The target was an antitoxin Xre/MbcA/ParS toxin-binding domain-containing protein from Micrococcaceae.

Target sequence, possibly a single domain: MEDPEPVMRQLVRIFIDDDTYCPGFQFLAGGQLEPTVVDLFHQAMELKIPHNYFTVWMITPSRELGGARPVDVLTESRAPLRRALEALGRAVGAN

Starting antibody Fv, with heavy (HC) and light (LC) chains each numbered sequentially: VH: QVQLVQSGAEVKKPGSSVKVSCKASGGALFLYAISWVRQAPGQGLEWMGGIFLLNGFTNYAQKFQGRVTITADESTSTAYMELSSLRSEDTAVYYCARLHLLSYEFDFWGQGTLVTVSS VL: DIQMTQSPSSLSASVGDRVTITCRASQSVGNGLNWYQQKPGKAPKLLIYASSKLRSGVPSRFSGSGSGTDFTLTISSLQPEDFATYYCQQNKQNPGTFGQGTKVEIK

Modelled complex:
Amino acid sequence: MEDPEPVMRQLVRIFIDDDTYCPGFQFLAGGQLEPTVVDLFHQAMELKIPHNYFTVWMITPSRELGGARPVDVLTESRAPLRRALEALGRAVGAN
Amino acid sequence: QVQLVQSGAEVKKPGSSVKVSCKASGGALFLYAISWVRQAPGQGLEWMGGIFLLNGFTNYAQKFQGRVTITADESTSTAYMELSSLRSEDTAVYYCARLHLLSYEFDFWGQGTLVTVSS
Amino acid sequence: DIQMTQSPSSLSASVGDRVTITCRASQSVGNGLNWYQQKPGKAPKLLIYASSKLRSGVPSRFSGSGSGTDFTLTISSLQPEDFATYYCQQNKQNPGTFGQGTKVEIK
């Protein structure tokens, strides 16, 4: 196991009501981080999108994805995912 | 403490429309969706549709597509369900329920709104 | 749509009885299965989510099990307040469909 601090910065964690969640969509079988999610999360941080907005976005159907959830199209082209995430960044007002 | 409070009972004529409100308080609403589920007398629960509060995306059950419109007003934390072209078969209790987006379950429900359609 | 079928449609039981209700999905829903309790004139109440996870505040006599297509709700020792109708609901596919309900009545 390498230095856990960089891995922890890549790890999505959220609080909803009184519960803490570490979303499963970020893991591959075997426990490694899903590289598309890591890339999208990095983009979300650049756009100043909070962790909980990113997490909910990942599991919310969107018009930019033709009604699909980002989590369900991770193996497809990243360009539509990146465009949808930019739209979220503009809606959240991340400057 | 999360609370969903719905508008009061309504009596409607066939062919008219009804709009039921659901005011939510407590919790961070953008993390959830609001769904509408109805229950005709003596019948089971029937999902009608819902709205995701993050982005306003709506989904409708095929049975209600074209007759139901679900909206939300974030400034008042209120969701609305409008059902048009009412028939006697639409007589039911209409519930709003908060959908927990991680486990996809309805963790809080409104008290229900009885809509009676009669001539 | 994924069709959910509950069994039995109704049952009669006495306080203290062990009650088992089943729910079958027309296709796999993984562990995406919830259970609700509804009393007459009241909104449904979530009991169990993710097939087997007990909602906070729900008595430990309730338990859920199963995955894929076959699921079970068990009440280990029926109490007077447990006489109600119980619904399963799948959450794998939109729309999230409900079973037809199981009415648990006093014997």
């Amino acid at each position: 196991m390498e230095d856990p601090e960089p891995v922890m910065r890549q790890l999505v964690r959220i609080f909803i009501d009184d519960d803490t969640y570490c979303p499963g969509f970020q893991f591959l079988a075997g426990g490694q981080l899903e590289p598309t999610v890591v890339d999208l999360f990095h983009q979300a941080m650049e756009l100043k999108i909070p962790h909980n907005y990113f997490t909910v976005w990942m599991i919310t159907p969107s018009r930019e994805l033709g009604g699909a959830r980002p989590v369900d199209v991770l193996t497809e082209s990243r360009a539509p995912l990146r465009r949808a995430l930019e739209a979220l960044g503009r809606a959240v007002g991340a400057n | 403490q999360v609370q969903l409070v719905q508008s009061g009972a309504e009596v409607k004529k066939p062919g008219s429309s009804v709009k039921v409100s659901c005011k939510a308080s407590g919790g961070a609403l953008f993390l959830y969706a609001i769904s509408w589920v109805r229950q005709a007398p003596g019948q089971g629960l029937e999902w009608m549709g819902g709205i995701f509060l993050l982005n306003g995306f709506t989904n409708y059950a095929q049975k209600f597509q074209g007759r139901v419109t679900i909206t939300a007003d974030e400034s008042t934390s209120t969701a609305y369900m409008e059902l048009s072209s009412l028939r006697s078969e639409d007589t039911a209790v209409y519930y709003c329920a908060r959908l927990h987006l991680l486990s996809y379950e309805f963790d809080f429900w409104g008290q229900g709104t009885l809509v009676t359609v009669s001539s | 749509d994924i069709q959910m079928t509950q069994s039995p449609s109704s049952l009669s039981a006495s306080v203290g009885d062990r009650v088992t209700i089943t729910c079958r999905a027309s296709q796999s829903v993984g562990n995406g299965l919830n259970w609700y309790q509804q009393k007459p004139g009241k909104a449904p109440k979530l009991l169990i989510y993710a097939s087997s996870k007990l909602r906070s505040g729900v008595p430990s006599r309730f338990s859920g099990s199963g995955s894929g297509t076959d699921f079970t709700l068990t009440i280990s020792s029926l109490q007077p307040e447990d006489f109600a109708t119980y619904y399963c609901q799948q959450n794998k596919q939109n729309p999230g469909t409900f079973g037809q309900g199981t009415k648990v009545e006093i014997k």

All structures and binding outcomes reported here were computed, and none was measured.

## Candidate 1: HC L31I, L54P

HC L31, in CDR-H1, touched target V56, while HC L54, in CDR-H2, lay against target Y53, V56, W57 and L88. Together, the changes seemed to hurt predicted binding severely, and the starting sequence remained the working design. The variant could not be placed reliably. Proline may have distorted the loop at a hydrophobic contact, although L31I could also have contributed.

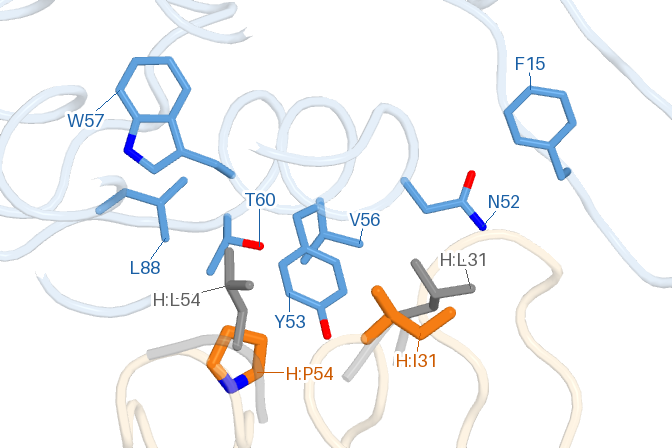
HC L54P and L31I near target Y53, V56, W57 and L88, with old side chains gray, new ones orange and target residues blue. In every panel, a dashed line is a polar contact in that particular model; the text goes by what most predictions agree on, which may be fewer bonds.

## Candidate 2: HC F57Y

HC F57, in CDR-H2, rested against target loop residues P61, S62, R63 and G67. Next to the working design, the F57Y variant was predicted to bind better, and it was adopted. Tyrosine kept the same partners, and HC L31 gained contact with target Y53. The hydroxyl may have suited this partly polar loop, though no new hydrogen bond appeared.

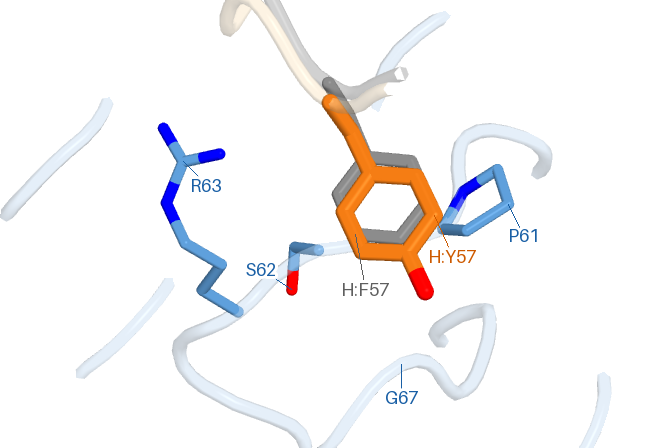
HC F57Y beside target P61, S62, R63 and G67.

## Candidate 3: HC L54E

This change put an acid in place of the leucine that met target Y53, V56, W57 and L88. The computed verdict was far worse, and the change was dropped. No dependable binding arrangement emerged. Burying a carboxylate among these largely nonpolar helical residues probably cost hydration without supplying a compensating charge.

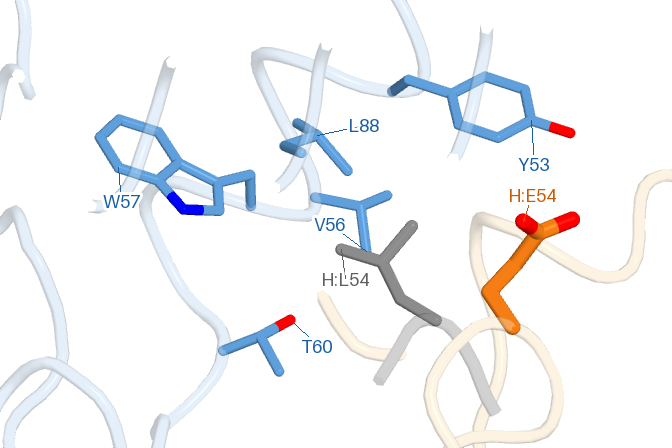
HC L54E laid onto the earlier design's pose, near target Y53, V56, W57, T60 and L88.

## Candidate 4: HC Y32Q, L54F, Y57F, L101I

HC Y32 grazed target I16, and HC L101, in CDR-H3, brushed target V56, I59 and T60. HC L54 occupied the hydrophobic patch around target W57, and HC Y57 covered the target's P61 loop. The set appeared to damage predicted binding badly and was discarded. The modelled placement was uncertain. Phenylalanine may have crowded the patch, and Y57F undid an earlier gain, but neither effect was separable here.

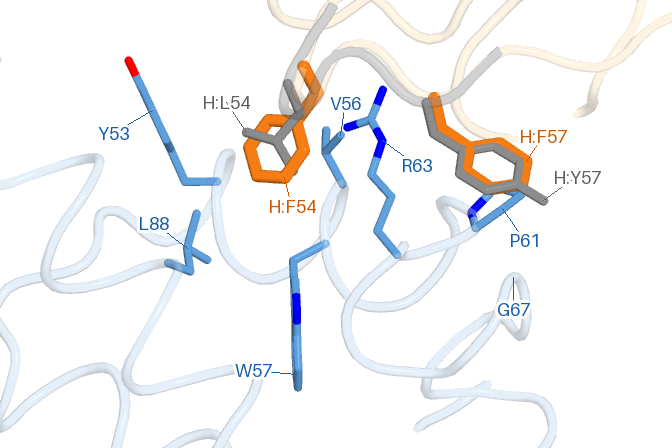
HC L54F and Y57F with target Y53, V56, W57, P61, R63, G67 and L88.

## Candidate 5: HC F52Y, L54I

HC F52, in CDR-H2, touched target T60 and P61, and HC L54 still met target Y53, V56, W57 and L88. This variant was expected to bind better than the working design and replaced it. HC Y52 retained both partners, while HC I54 exchanged target Y53 for T60. Isoleucine's different branching may have fitted the patch more closely, or the tyrosine may have supplied the gain.

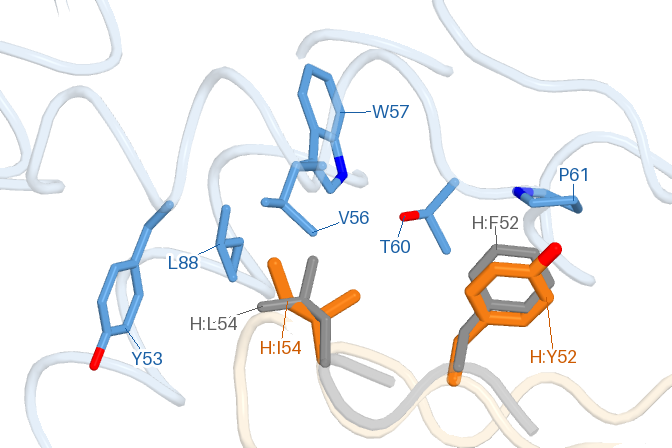
HC L54I and F52Y with target Y53, V56, W57, T60, P61 and L88.

## Candidate 6: HC A28F, L101V

HC A28, in CDR-H1, had no persistent partner, and HC L101 now leaned on target V56. The prediction came out better, and both changes were kept. HC V101 touched target I59 as well as V56, and LC K53 formed a salt bridge with target D19. HC F28 made no lasting contact. The shorter valine plausibly seated CDR-H3 better against the helix, although an indirect effect of the phenylalanine was possible.

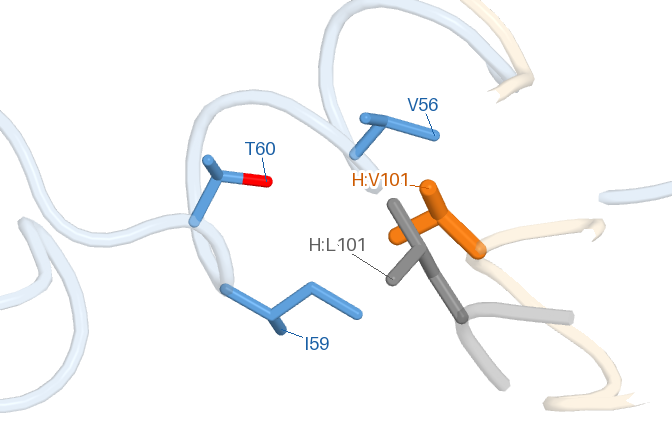
HC L101V beside target V56, I59 and T60.

## Candidate 7: HC Y52D, L102F

HC Y52 lay against target T60 and P61. HC L102, in CDR-H3, sat between target strand residues I14 and I16 and helix residues N52, T55 and V56. The pair seemed to weaken predicted binding greatly and was not retained. The complex could not be modelled with confidence. Aspartate removed an aromatic surface and phenylalanine added bulk to a probably snug site, so either could have been responsible.

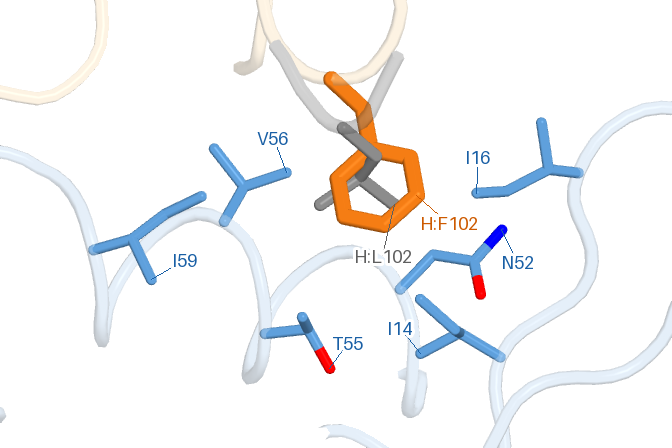
HC L102F among target I14, I16, N52, T55, V56 and I59.

## Candidate 8: HC F28N

HC F28 had no regular contact with the target. Compared with the working design, the F28N variant was predicted to bind worse, so phenylalanine stayed. HC N28 hydrogen-bonded to target Y53 and HC Y32 to target D17, while HC L31 gained target V56 and HC I54 gained target Y53. However, HC F30 lost target L88 and A91, and HC V101 lost target I59. The lost nonpolar contacts may have outweighed the additions.

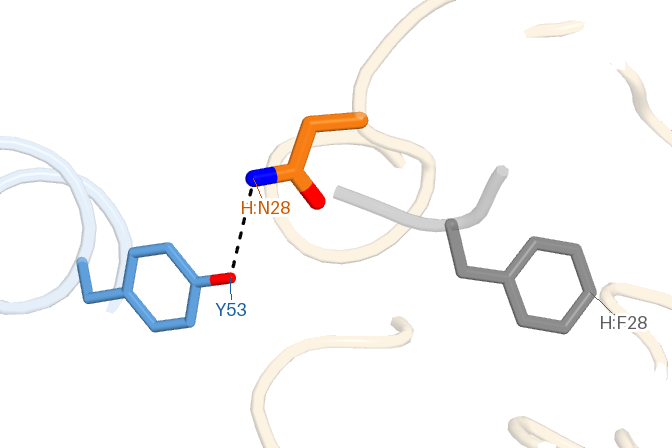
HC F28N near target Y53, with the old binder laid onto the new pose.

## Candidate 9: HC F28N, F30L, E105R, F106T

HC F30, in CDR-H1, contacted target Y53, L88, A91 and V92. HC F28 and the CDR-H3 residues E105 and F106 had no consistent partners. The computed verdict was better, and this became the working design.

HC N28 again hydrogen-bonded to target Y53, and HC L30 held target Y53, A91 and V92. HC R105 formed a salt bridge with target D17, while HC T106 stayed unengaged. HC S103 gained target I16, and LC K53 lost its bridge to target D19. Reversing the charge near an acidic loop plausibly helped, and leucine may have accommodated the asparagine better. Since F28N alone had been unfavorable, the gain evidently depended on its companions.

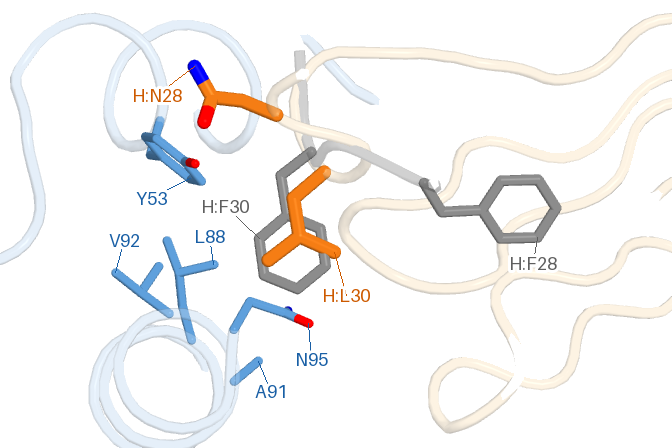
HC F30L and F28N with target Y53, L88, A91, V92 and N95.

## Candidate 10: HC L30S, R105K

HC L30 spanned target Y53, A91 and V92, and HC R105 paired with target D17. The changes seemed to hurt predicted binding and were rejected. HC K105 preserved the salt bridge, and LC K53 gained a hydrogen bond to target Y21, but HC S30 reached only target Y53. Losing nonpolar contact with target A91 and V92 was the likelier cause, although lysine was not tested alone.

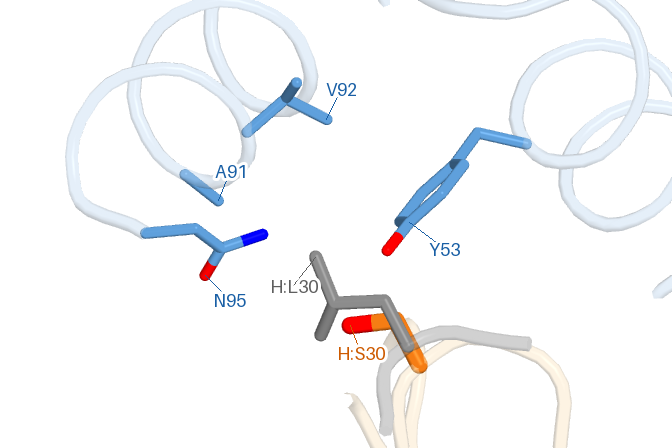
HC L30S near target Y53, A91, V92 and N95.

## Candidate 11: HC L102K

HC L102 filled the space bounded by target I14, I16, N52, T55 and V56. Next to the working design, the L102K variant was expected to bind far worse, and leucine was retained. Lysine left all those partners for target Y21 and I59, and HC S103 lost target I16. HC Y32 gained contact with target D17, including a backbone hydrogen bond, and HC I54 reached target Y53. These additions apparently could not offset vacating a largely hydrophobic site ill suited to a charge.

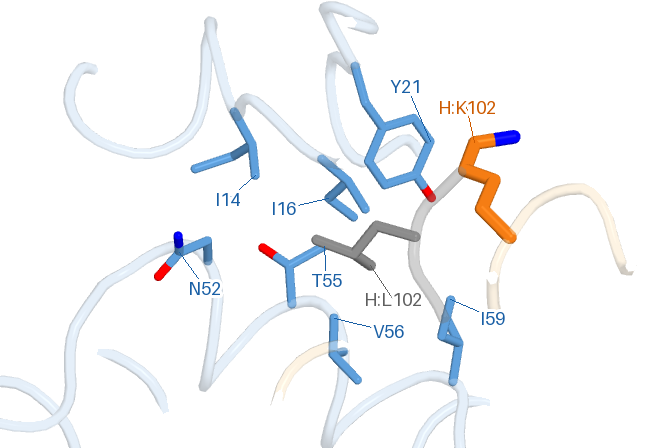
HC L102K with target I14, I16, Y21, N52, T55, V56 and I59.

## Candidate 12: HC L30I, I54V, Y57W, S103T

HC L30 touched target Y53, A91 and V92, and HC I54 met target V56, W57, T60 and L88. HC Y57 covered the target's P61 loop, and HC S103 touched target I16. The prediction came out worse, leaving the working design unchanged. The replacements at HC 54, 57 and 103 kept their partners, but HC I30 lost target A91 and V92, and HC L102 lost target I16. Those losses offered a plausible explanation without identifying a single responsible change.

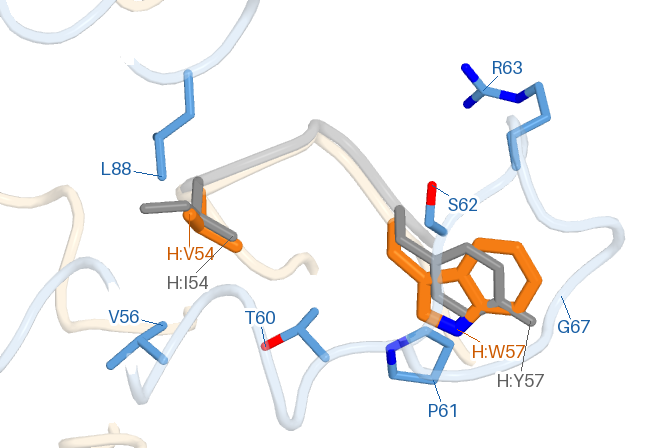
HC Y57W and I54V with target V56, T60, P61, S62, R63, G67 and L88.

## Candidate 13: HC Y52L

In the working design, HC Y52 rested against target T60. The Y52L change appeared to reduce predicted binding sharply and was discarded. Leucine still touched target T60, and the HC G56 backbone gained a hydrogen bond to target R63, so the contacts did not explain the decline. An aromatic ring may have been needed to support the shape of CDR-H2.

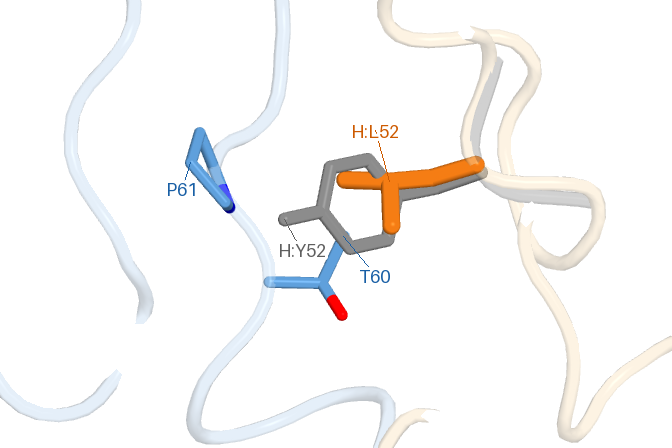
HC Y52L beside target T60 and P61.

## Candidate 14: HC N28F, I54Y, Y57K, R105I

HC N28 hydrogen-bonded to target Y53, HC I54 occupied the patch around target W57, HC Y57 lay along target P61, S62, R63 and G67, and HC R105 paired with target D17. The variant was predicted to bind far worse than the working design and was set aside. No trustworthy pose was obtained. The changes removed the side chains behind a hydrogen bond and a salt bridge, enlarged a hydrophobic anchor and put positive charge near target R63, any of which might have contributed.

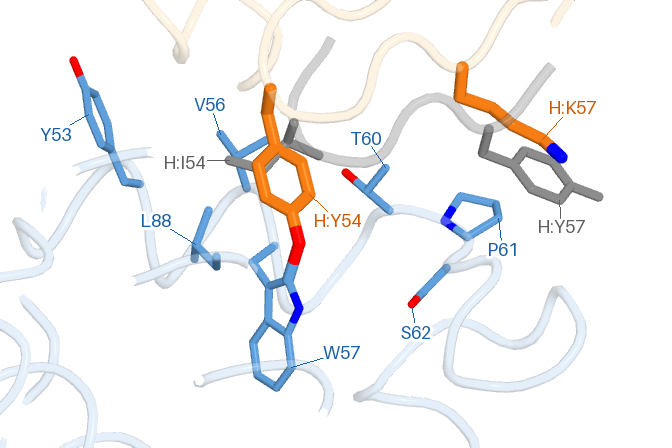
HC I54Y and Y57K with target Y53, V56, W57, T60, P61, S62 and L88.

## Candidate 15: HC N28M, V101Y

HC N28 supplied a hydrogen bond to target Y53, and HC V101 touched target V56 and I59. The computed verdict was far worse, and neither change was kept. HC M28 found no stable partner. HC Y101 retained both contacts and hydrogen-bonded to the backbone of target I59, but HC L102 lost target T55 and HC S103 lost target I16. The larger ring may have displaced CDR-H3, compounding the loss at HC 28.

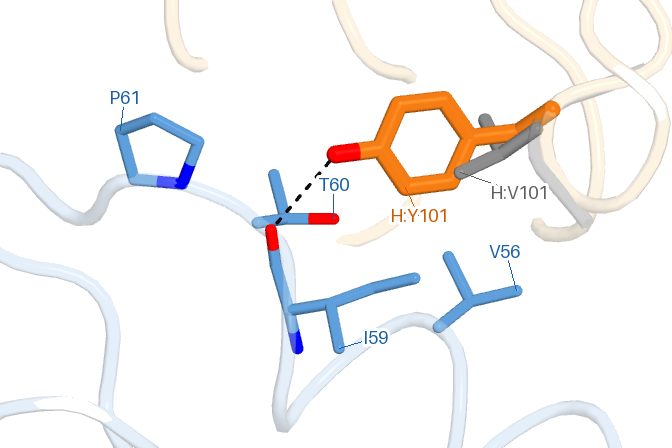
HC V101Y beside target V56, I59, T60 and P61.

## Final design

Candidate 9 was the best overall, with a confidently modelled interface and far better predicted binding than the start. It carried HC A28N, F30L, F52Y, L54I, F57Y, L101V, E105R and F106T, with the LC unchanged.

Final sequence: VH: QVQLVQSGAEVKKPGSSVKVSCKASGGNLLLYAISWVRQAPGQGLEWMGGIYLINGYTNYAQKFQGRVTITADESTSTAYMELSSLRSEDTAVYYCARLHVLSYRTDFWGQGTLVTVSS VL: DIQMTQSPSSLSASVGDRVTITCRASQSVGNGLNWYQQKPGKAPKLLIYASSKLRSGVPSRFSGSGSGTDFTLTISSLQPEDFATYYCQQNKQNPGTFGQGTKVEIK

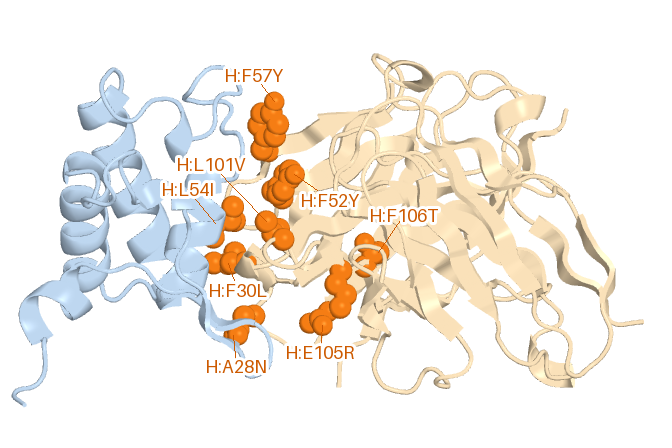
The final complex, with the target pale blue, the binder pale orange and side chains differing from the start as orange spheres.

## What the predictions favored

The predictions favored medium-sized aliphatic side chains against the target's nonpolar surfaces. The main anchors were HC I54 at target V56, W57, T60 and L88, and HC L102 between the target's I14/I16 strand and its helix. HC L30 reached target Y53, A91 and V92, HC L31 met target N52, Y53 and V56, and the compact HC V101 touched target V56 and I59.

Tyrosines were favored at HC 52 and 57, along the target loop beginning at T60, where HC N55 hydrogen-bonded to the P61 backbone. A positive side chain at HC 105 complemented target D17. Asparagine at HC 28 engaged target Y53 but was favored only alongside other changes.

The clearest things to avoid were glutamate at HC 54, lysine at HC 102 and leucine at HC 52, each strongly disfavored alone. Proline at HC 54, aromatics at HC 54, 101 or 102, and serine or isoleucine at HC 30 were disfavored only in combinations, so that evidence was weaker. Added hydrogen bonds generally did not rescue predicted binding when hydrophobic contacts were lost.